# Nanobody substitutions against a four helix bundle protein from Katanobacteria

Target, a four helix bundle protein from Katanobacteria (possibly one domain of it): MLSRQDQLVERLTKFALDCANLLKSLSLTEQNKIYGKQLVRSSSSIGANYVEATVASSKKEFANCVNIARREAKESLYWLNLLRKVSNSTDFIDLVDESEQILRILSAMVKTSKLE

Starting nanobody, numbered sequentially along the chain: QVQLQESGGGLVQAGGSLRLSCAASGRTDSIRIMGWFRQAPGTEREFVAAIIRSIGSTYYADSVKGRFTISIDKAKNTVYLQMNSLKPEDTAVYYCAAVGPRGRLSRNLYWGQGTQVTVSS

Computed backbone of the complex, before any changes:
């Protein structure tokens, strides 16, 4: 049985892989290549920063790492919204929805970790 | 857990308009996305439009952009599809769809029973 932290790491990992896989279905225009590269970077950074948070030695360190992950989630949503002008597949809409859910989760974590 | 009931289908001449409604009941507080799909005879069910409840973002298939508008009344848990400038190729059974906590638009949807839209030339 996975811990709540391990479950979130798994979810963030799946999000990044789903973003990368979605980009395989887009036409290879210069815009799609540029925005797609940014999405791959930002979406994978969410999980990477959350993993750093799971080994934090203080509440302050944890909050800082989760806040970086939150910013990467917000950036991922921005790149997804730019890319959606060229794709309206249900998979794409599902990733926008998932990015919003991840952003809300991480935002709540940052808020909670700053309350003392 | 979620039941969806469509209404508003019917026969309309090309160029006309129809408004479809879909009322959700049951455990509606967990619905994240509501939308519409359609299926013409001999074809696969295809995406038409969706709205993400939490942020209000709307999405449309290319074939209906500019002609169809999806909207939601959160208090009534009802989604609408305003269909303008209808064409004979819009003829299909229109299905309401809802995405719950573990679902996605691509799979694991709640479905309505469908409402027939027929556009004559």
């Amino acid at each position: 049985m996975l811990s709540r932290q391990d479950q979130l790491v798994e979810r963030l990992t799946k999000f990044a892989l789903d973003c990368a896989n979605l980009l395989k279905s887009l036409s290879l225009t210069e815009q799609n290549k540029i925005y797609g590269k940014q999405l791959v970077r930002s979406s994978s950074s969410i999980g990477a920063n959350y993993v750093e948070a799971t080994v934090a030695s203080s509440k302050k360190e944890f909050a800082n790492c989760v806040n970086i992950a939150r910013r990467e989630a917000k950036e991922s949503l921005y790149w997804l919204n730019l890319l959606r002008k060229v794709s309206n597949s249900t998979d794409f809409i599902d990733l926008v929805d998932e990015s919003e859910q991840i952003l809300r989760i991480l935002s709540a974590m940052v808020k909670t970790s700053k309350l003392e | 857990q979620v039941q969806l009931q469509e209404s508003g289908g019917g026969l309309v001449q090309a160029g006309g308009s129809l408004r479809l409604s879909c009322a959700a009941s049951g455990r509606t507080d967990s619905i994240r996305i509501m939308g519409w799909f359609r299926q013409a005879p001999g074809t696969e069910r295809e995406f038409v439009a969706a709205i993400i409840r939490s942020i209000g973002s709307t999405y449309y298939a290319d074939s209906v952009k500019g002609r169809f508008t999806i909207s939601i009344d959160k208090a009534k848990n009802t989604v609408y599809l305003q269909m303008n400038s209808l064409k004979p190729e819009d003829t299909a059974v229109y299905y309401c769809a809802a995405v719950g906590p573990r679902g996605r638009l691509s799979r694991n949807l709640y479905w309505g029973q469908g409402t027939q839209v027929t556009v004559s030339s």

All structures and binding outcomes below were computed, and none was measured.

## 1. Ile52Val

Ile52, in the binder's CDR2, lay against target Ile93, Val96 and Asp97. Its substitution by valine weakened predicted binding, and the starting design remained the current lead. The mutant could not be placed reliably on the target. Valine is one carbon shorter and may have left this largely hydrophobic patch underfilled.

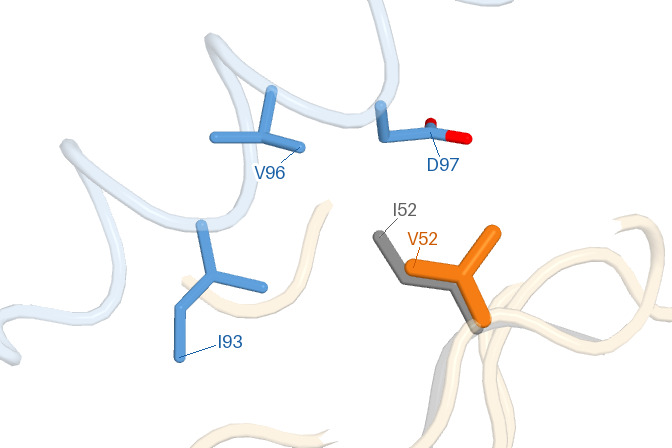
Ile52Val beside target Ile93, Val96 and Asp97, with the old side chain in gray, the new one in orange and target residues in blue. In every panel, a dashed line is a polar contact in that particular model; the text counts only contacts that most of the models share.

## 2. Ser54Lys, Ile55Leu and Leu105Lys

In the binder's CDR2, Ser54 grazed target Arg104 and Ile55 rested on target Glu100. Leu105, in CDR3, covered target Thr90 and Ile93 and made a backbone hydrogen bond to Asp94. The mutant ranked far worse and was discarded. Its binding mode was uncertain, and the loss could not be assigned to any one substitution.

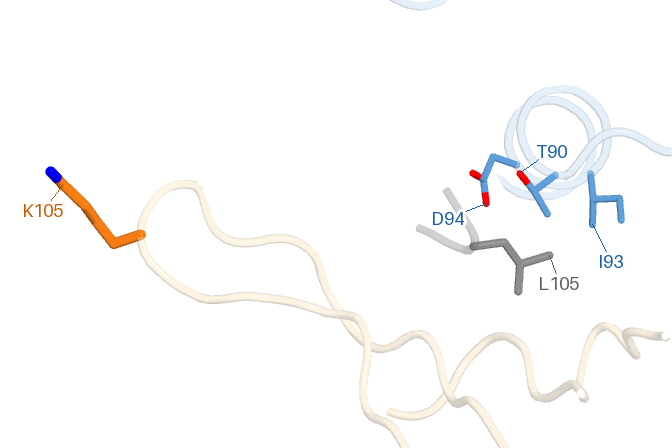
Leu105Lys overlaid on the earlier pose, with target Thr90, Ile93 and Asp94.

## 3. Ile55Leu

This substitution was next made alone, at the CDR2 position that touched target Glu100. Predicted binding improved, and the mutant became the current lead. Leu55 retained that contact and also reached target Leu77, while binder Ser54 gained a hydrogen bond to Glu100. Leucine branches farther from the backbone than isoleucine, which probably brought its tip onto the hydrophobic Leu77.

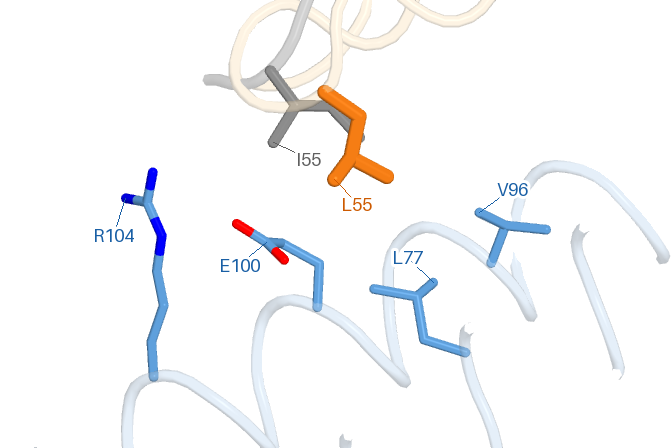
Ile55Leu with target Leu77, Val96, Glu100 and Arg104.

## 4. Ser57Trp

Ser57, in the binder's CDR2, made only marginal contact with target Arg84. The tryptophan mutant outperformed the current lead in silico and replaced it, carrying Leu55 forward.

Trp57 packed against target Leu77, Asn81, Arg84 and Val96. Binder Ser54 settled against Glu100, while binder Ile52 and Tyr59 lost their packing on Asp97 and Arg84, respectively. The broad indole ring likely buried helical surface that serine had left exposed, outweighing those losses.

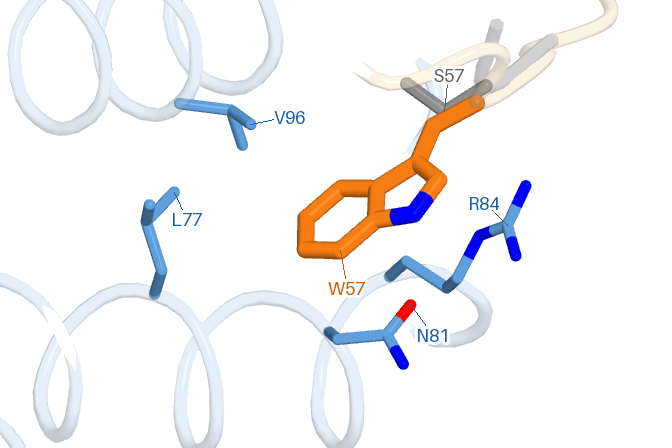
Ser57Trp with target Leu77, Asn81, Arg84 and Val96.

## 5. Pro101Gly

Pro101, in the binder's CDR3, only brushed target Gln101. Glycine caused a large predicted loss and was not kept. No dependable complex emerged, which so faint a contact does not explain. Proline restricts the backbone whereas glycine frees it, so the substitution may have loosened the loop that presents binder residues 104 to 106.

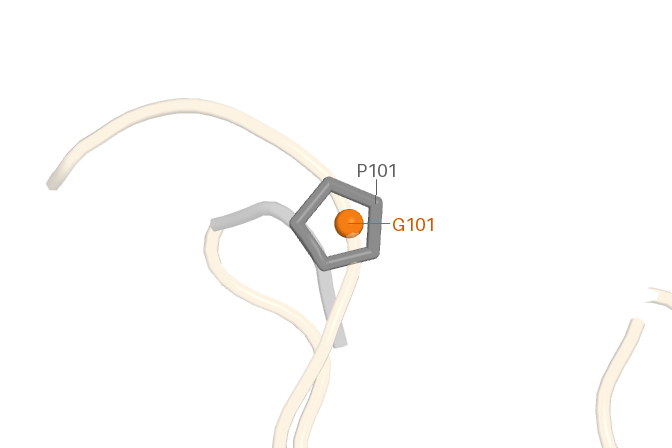
Pro101Gly overlaid on the earlier pose, with no target residue close enough to be drawn.

## 6. Thr58Ala

Thr58, in the binder's CDR2, formed a backbone hydrogen bond to target Arg84. With alanine, predicted binding was essentially unchanged, and the current lead kept threonine. Ala58 made the same bond, suggesting that the side chain contributed little.

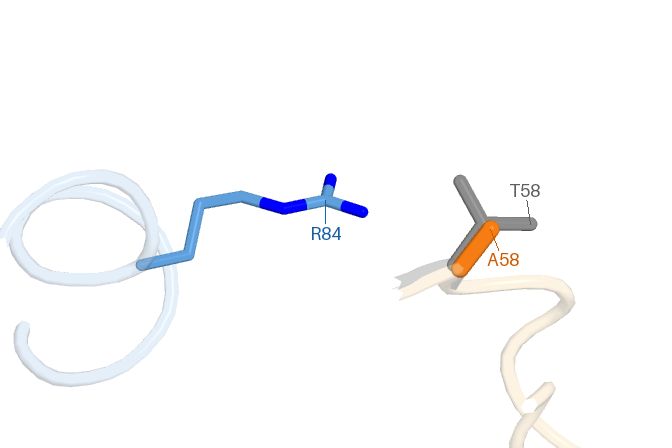
Thr58Ala with target Arg84.

## 7. Leu105Lys

Lysine was introduced alone at CDR3 Leu105, which packed against target Thr90 and Ile93 and hydrogen-bonded through its backbone to Asp94. Predicted binding was much weaker, so leucine stayed. The mutant had no well-defined position on the target. A flexible, charged side chain was probably a poor cover for this mostly nonpolar surface, and it could have been enough to account for the loss in mutant 2.

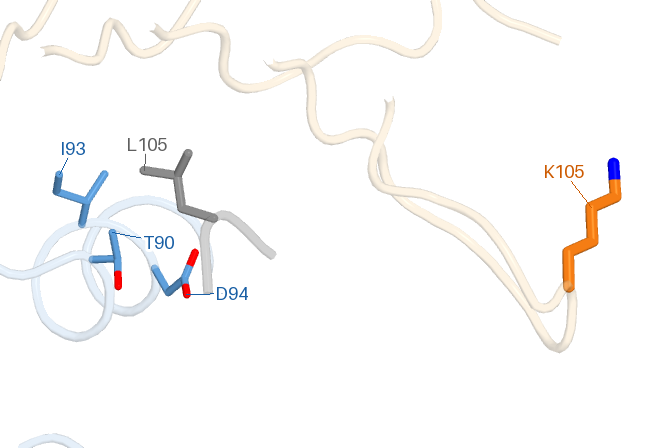
Leu105Lys overlaid on the earlier pose, near target Thr90, Ile93 and Asp94.

## 8. Ile33Leu

Ile33, in the binder's CDR1, sat against target Asp97. The leucine mutant ranked worse and was set aside. Leu33 still touched Asp97, but binder Ser54 lost its packing on Glu100 and binder Thr58 its backbone bond to Arg84, while binder Tyr59 regained contact with Arg84. The altered side-chain shape may have shifted how the neighboring CDR2 sat on the target.

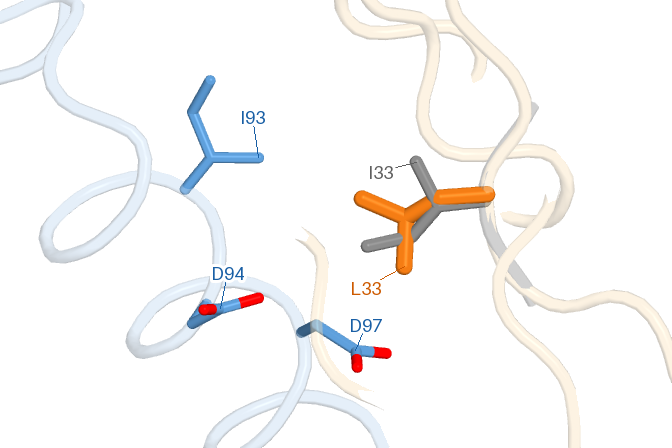
Ile33Leu with target Ile93, Asp94 and Asp97.

## 9. Leu105Pro

Proline replaced the CDR3 leucine whose side chain met target Thr90 and Ile93 and whose backbone bonded to Asp94. A large predicted loss followed, leaving the current lead in place. The complex could not be modelled with confidence. Proline has a shorter reach, lacks an amide hydrogen and constrains the loop, so it may have disrupted both the packing and the hydrogen bond.

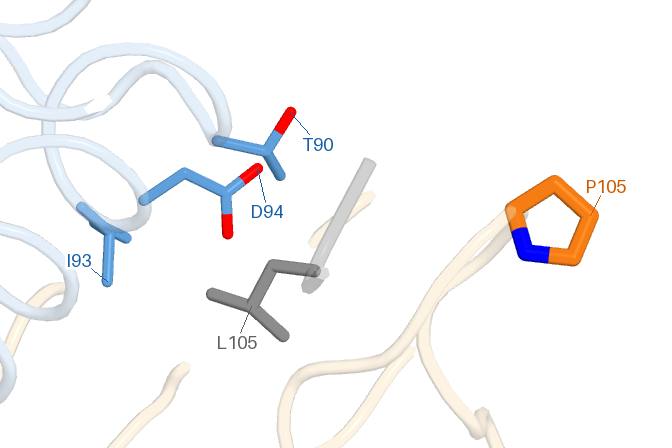
Leu105Pro overlaid on the earlier pose, with target Thr90, Ile93 and Asp94.

## 10. Arg32Tyr

Arg32, in the binder's CDR1, formed a salt bridge with target Asp97 and lay along Asp97 and Gln101. This mutant underperformed by a wide margin in silico and was dropped. Its placement on the target was unresolved. Neutral tyrosine cannot form the salt bridge, and its rigid ring may have fitted poorly where a flexible chain had been.

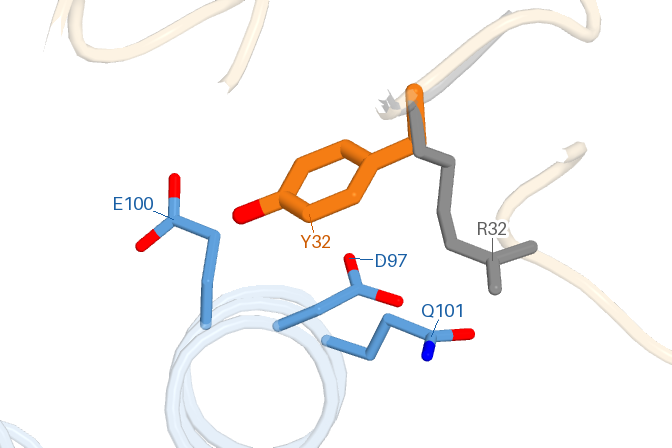
Arg32Tyr overlaid on the earlier pose, with target Asp97, Glu100 and Gln101.

## 11. Ser54Gly, Arg104Tyr and Leu105Thr

Binder Ser54 touched and hydrogen-bonded to target Glu100. In CDR3, binder Arg104 lay against target Asp94, and Leu105 contacted Thr90, Ile93 and Asp94. Together the substitutions sharply reduced predicted binding, and none was retained. No reliable binding mode was found. Losing the leucine was a plausible cause, given mutants 7 and 9, but the three effects were not separated.

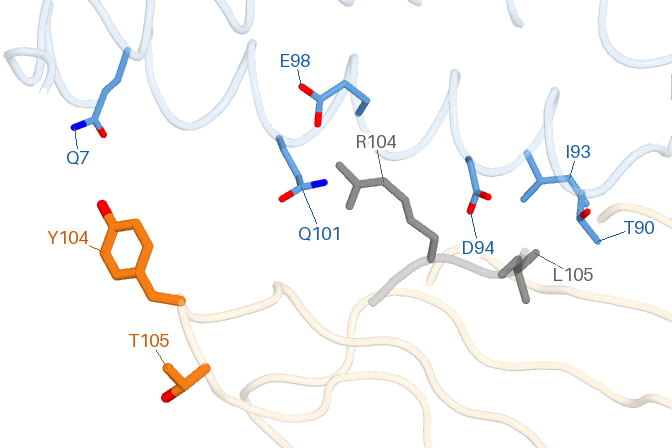
Arg104Tyr and Leu105Thr overlaid on the earlier pose, with target residues including Thr90, Ile93 and Asp94.

## 12. Tyr59Met

In the current lead, CDR2 Tyr59 rested on target Phe92 and Ile93. Methionine ranked far worse and was not carried forward. The modelled complex was too uncertain to define new contacts. Methionine is hydrophobic but slender and flexible, so this patch appeared to favor the broad, rigid face of an aromatic ring.

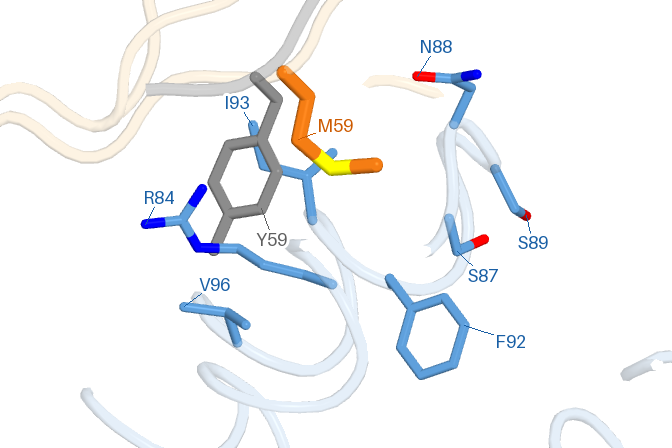
Tyr59Met with target residues including Arg84, Phe92, Ile93 and Val96.

## 13. Tyr59Glu, Arg104Lys and Ser106Phe

Binder Tyr59 contacted target Phe92 and Ile93. In CDR3, binder Arg104 packed against target Asp94, and Ser106 hydrogen-bonded to it through both backbone and side chain. Predicted binding fell steeply, and the current lead was retained. The mutant lacked a credible pose. A charge on the hydrophobic patch and removal of the serine hydroxyl could each have contributed, but no substitution was isolated.

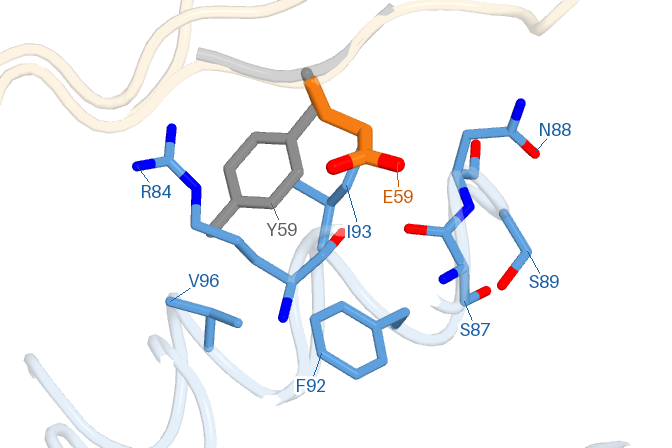
Tyr59Glu overlaid on the earlier pose, with target residues including Arg84, Phe92, Ile93 and Val96.

## 14. Ser54Asp

Ser54, in the binder's CDR2, sat against target Glu100 and formed a hydrogen bond with it. Aspartate gave much weaker predicted binding and was rejected. The binder's position could no longer be assigned with confidence. The substitution would have set one carboxylate beside another, probably exchanging a hydrogen bond for repulsion.

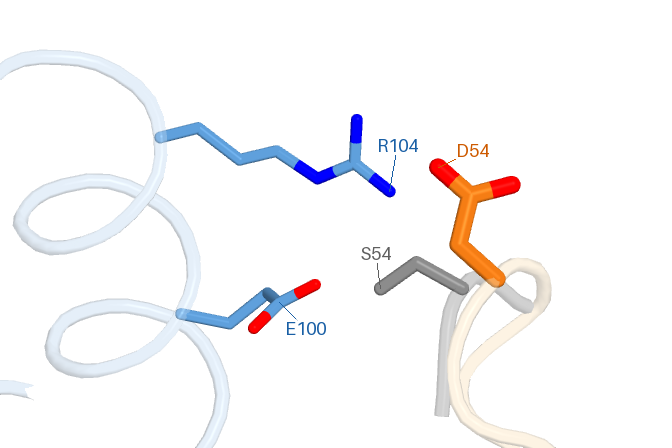
Ser54Asp overlaid on the earlier pose, with target Glu100 and Arg104.

## 15. Ser54Gly, Leu55Ile and Tyr59Phe

All three substitutions lay in the binder's CDR2, where Ser54 bonded to target Glu100, Leu55 touched Leu77 and Glu100, and Tyr59 covered Phe92 and Ile93. The mutant ranked far below the current lead and was not kept. It yielded no trustworthy complex. Leu55Ile reversed the predicted gain of mutant 3, and the other substitutions each removed a hydroxyl, but their shares of the loss remained unknown.

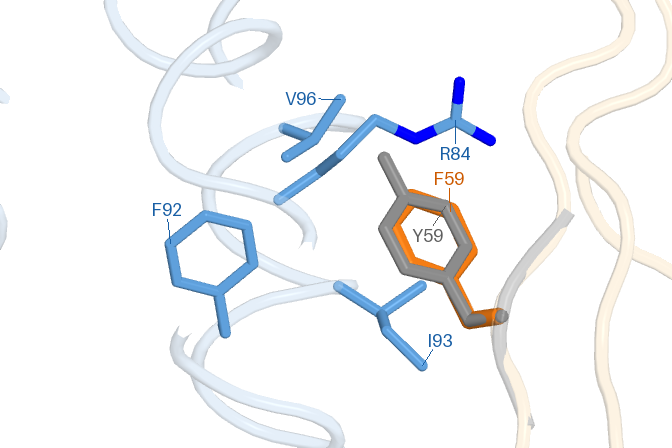
Tyr59Phe overlaid on the earlier pose, with target Arg84, Phe92, Ile93 and Val96.

## 16. Arg32Lys

Lysine replaced the CDR1 arginine that paired with target Asp97 and packed along Gln101. Predicted binding was reduced, though less than with tyrosine, and arginine stayed. Lys32 preserved the salt bridge and the packing, and binder Ile52 regained contact with Asp97, so the contacts did not explain the loss. Arginine's broader guanidinium group may engage a carboxylate more effectively.

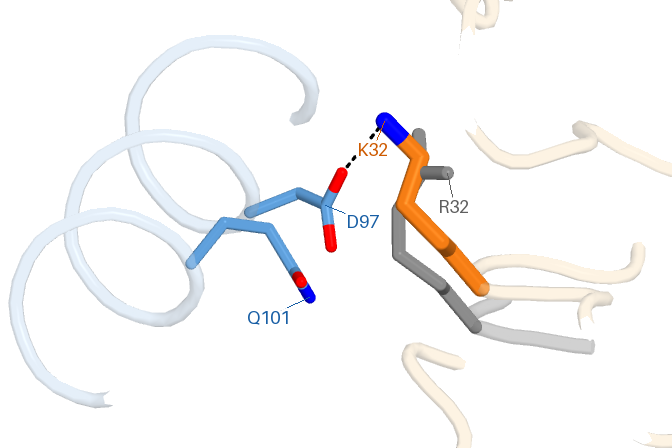
Arg32Lys with target Asp97 and Gln101.

## 17. Ile33Val, Ile52Gln and Ser54Gly

Binder Ile33 in CDR1 touched target Asp97. In CDR2, binder Ile52 lay on target Ile93 and Val96, and Ser54 bonded to Glu100. The combination underperformed in silico and was discarded.

Val33 still met Asp97, but Gln52 kept only Val96, and Gly54 merely skimmed target Glu100 and Arg104. Binder Tyr59 picked up contact with Arg84. The lost packing on Ile93 and the missing hydrogen bond may both have mattered.

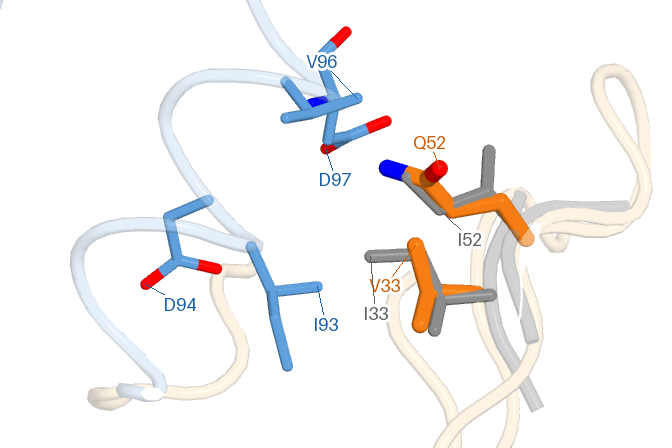
Ile52Gln and Ile33Val with target Ile93, Asp94, Val96 and Asp97.

## 18. Leu105Tyr

Tyrosine was placed at CDR3 position 105, where leucine contacted target Thr90 and Ile93 and made the backbone bond to Asp94. The result was a large predicted loss, and the current lead stood. No convincing pose was obtained. The ring may have been too bulky; together with lysine and proline, it suggested that the site favored leucine's size and shape as well as its hydrophobicity.

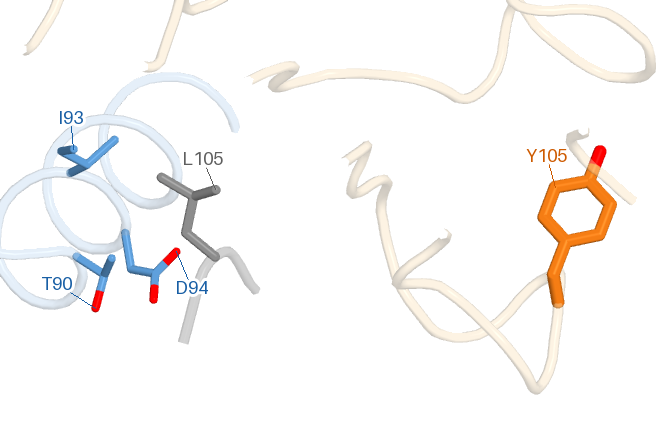
Leu105Tyr overlaid on the earlier pose, with target Thr90, Ile93 and Asp94.

## 19. Ser54Arg, Tyr59Trp and Leu109Ala

In the binder's CDR2, Ser54 bonded to target Glu100 and Tyr59 packed against Phe92 and Ile93. Leu109, in CDR3, had no persistent contact with the target. Predicted binding was stronger, and the mutant became the current lead with all three substitutions.

Arg54 formed a salt bridge with target Glu100 and packed against it and target Arg104, despite the latter's like charge. Trp59 spread across target Arg84, Asn88, Phe92, Ile93 and Val96 and hydrogen-bonded to the backbone of Arg84 and Ser87. Ala109 likewise made no lasting contact. Binder Phe37 and Ile52 gained contacts with Thr90 and Asp97, respectively, while binder Thr58 lost its bond to Arg84. The larger ring and the new charge pair were both plausible sources of the gain, but neither was tested alone.

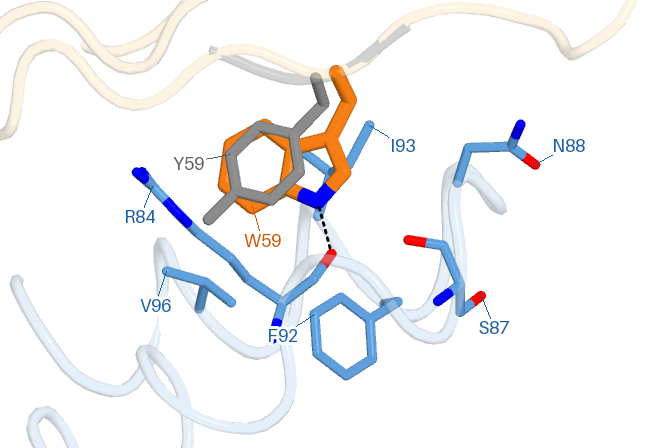
Tyr59Trp with target Arg84, Ser87, Asn88, Phe92, Ile93 and Val96.

## Best design and target preferences

Mutant 19 was the best design overall, combining Ser54Arg, Ile55Leu, Ser57Trp, Tyr59Trp and Leu109Ala. It ranked far better than the starting nanobody, and its interface was predicted with confidence.

Final sequence: QVQLQESGGGLVQAGGSLRLSCAASGRTDSIRIMGWFRQAPGTEREFVAAIIRRLGWTWYADSVKGRFTISIDKAKNTVYLQMNSLKPEDTAVYYCAAVGPRGRLSRNAYWGQGTQVTVSS

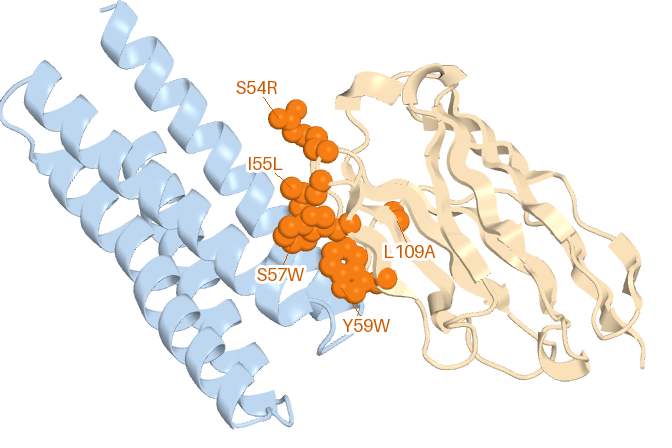
The final complex, with the target in pale blue, the binder in pale orange and side chains that differ from the start as orange spheres.

The predictions favored close-fitting coverage of the target's helical surface around Leu77, Thr90, Phe92, Ile93 and Val96. On the binder, this meant isoleucine at 52, leucine at 55 and 105, and tryptophan at 57 and, within a combined mutant, at 59. Framework Phe37 and Phe47 added packing, while Tyr60 and Asp62 hydrogen-bonded to target Asn88 in a loop.

Three acidic target residues carried the main polar contacts. Asp97 favored binder Arg32 over lysine, with Ile33 alongside. Glu100 paired with binder Arg54, and Asp94 was held by the backbone of binder Leu105 and by Ser106.

The predictions argued against shortening Ile52, reshaping Ile33, replacing Leu105, removing the charge at 32 or the ring at 59, and placing an acid at 54. They also disfavored glycine in place of binder Pro101, although that proline hardly touched the target.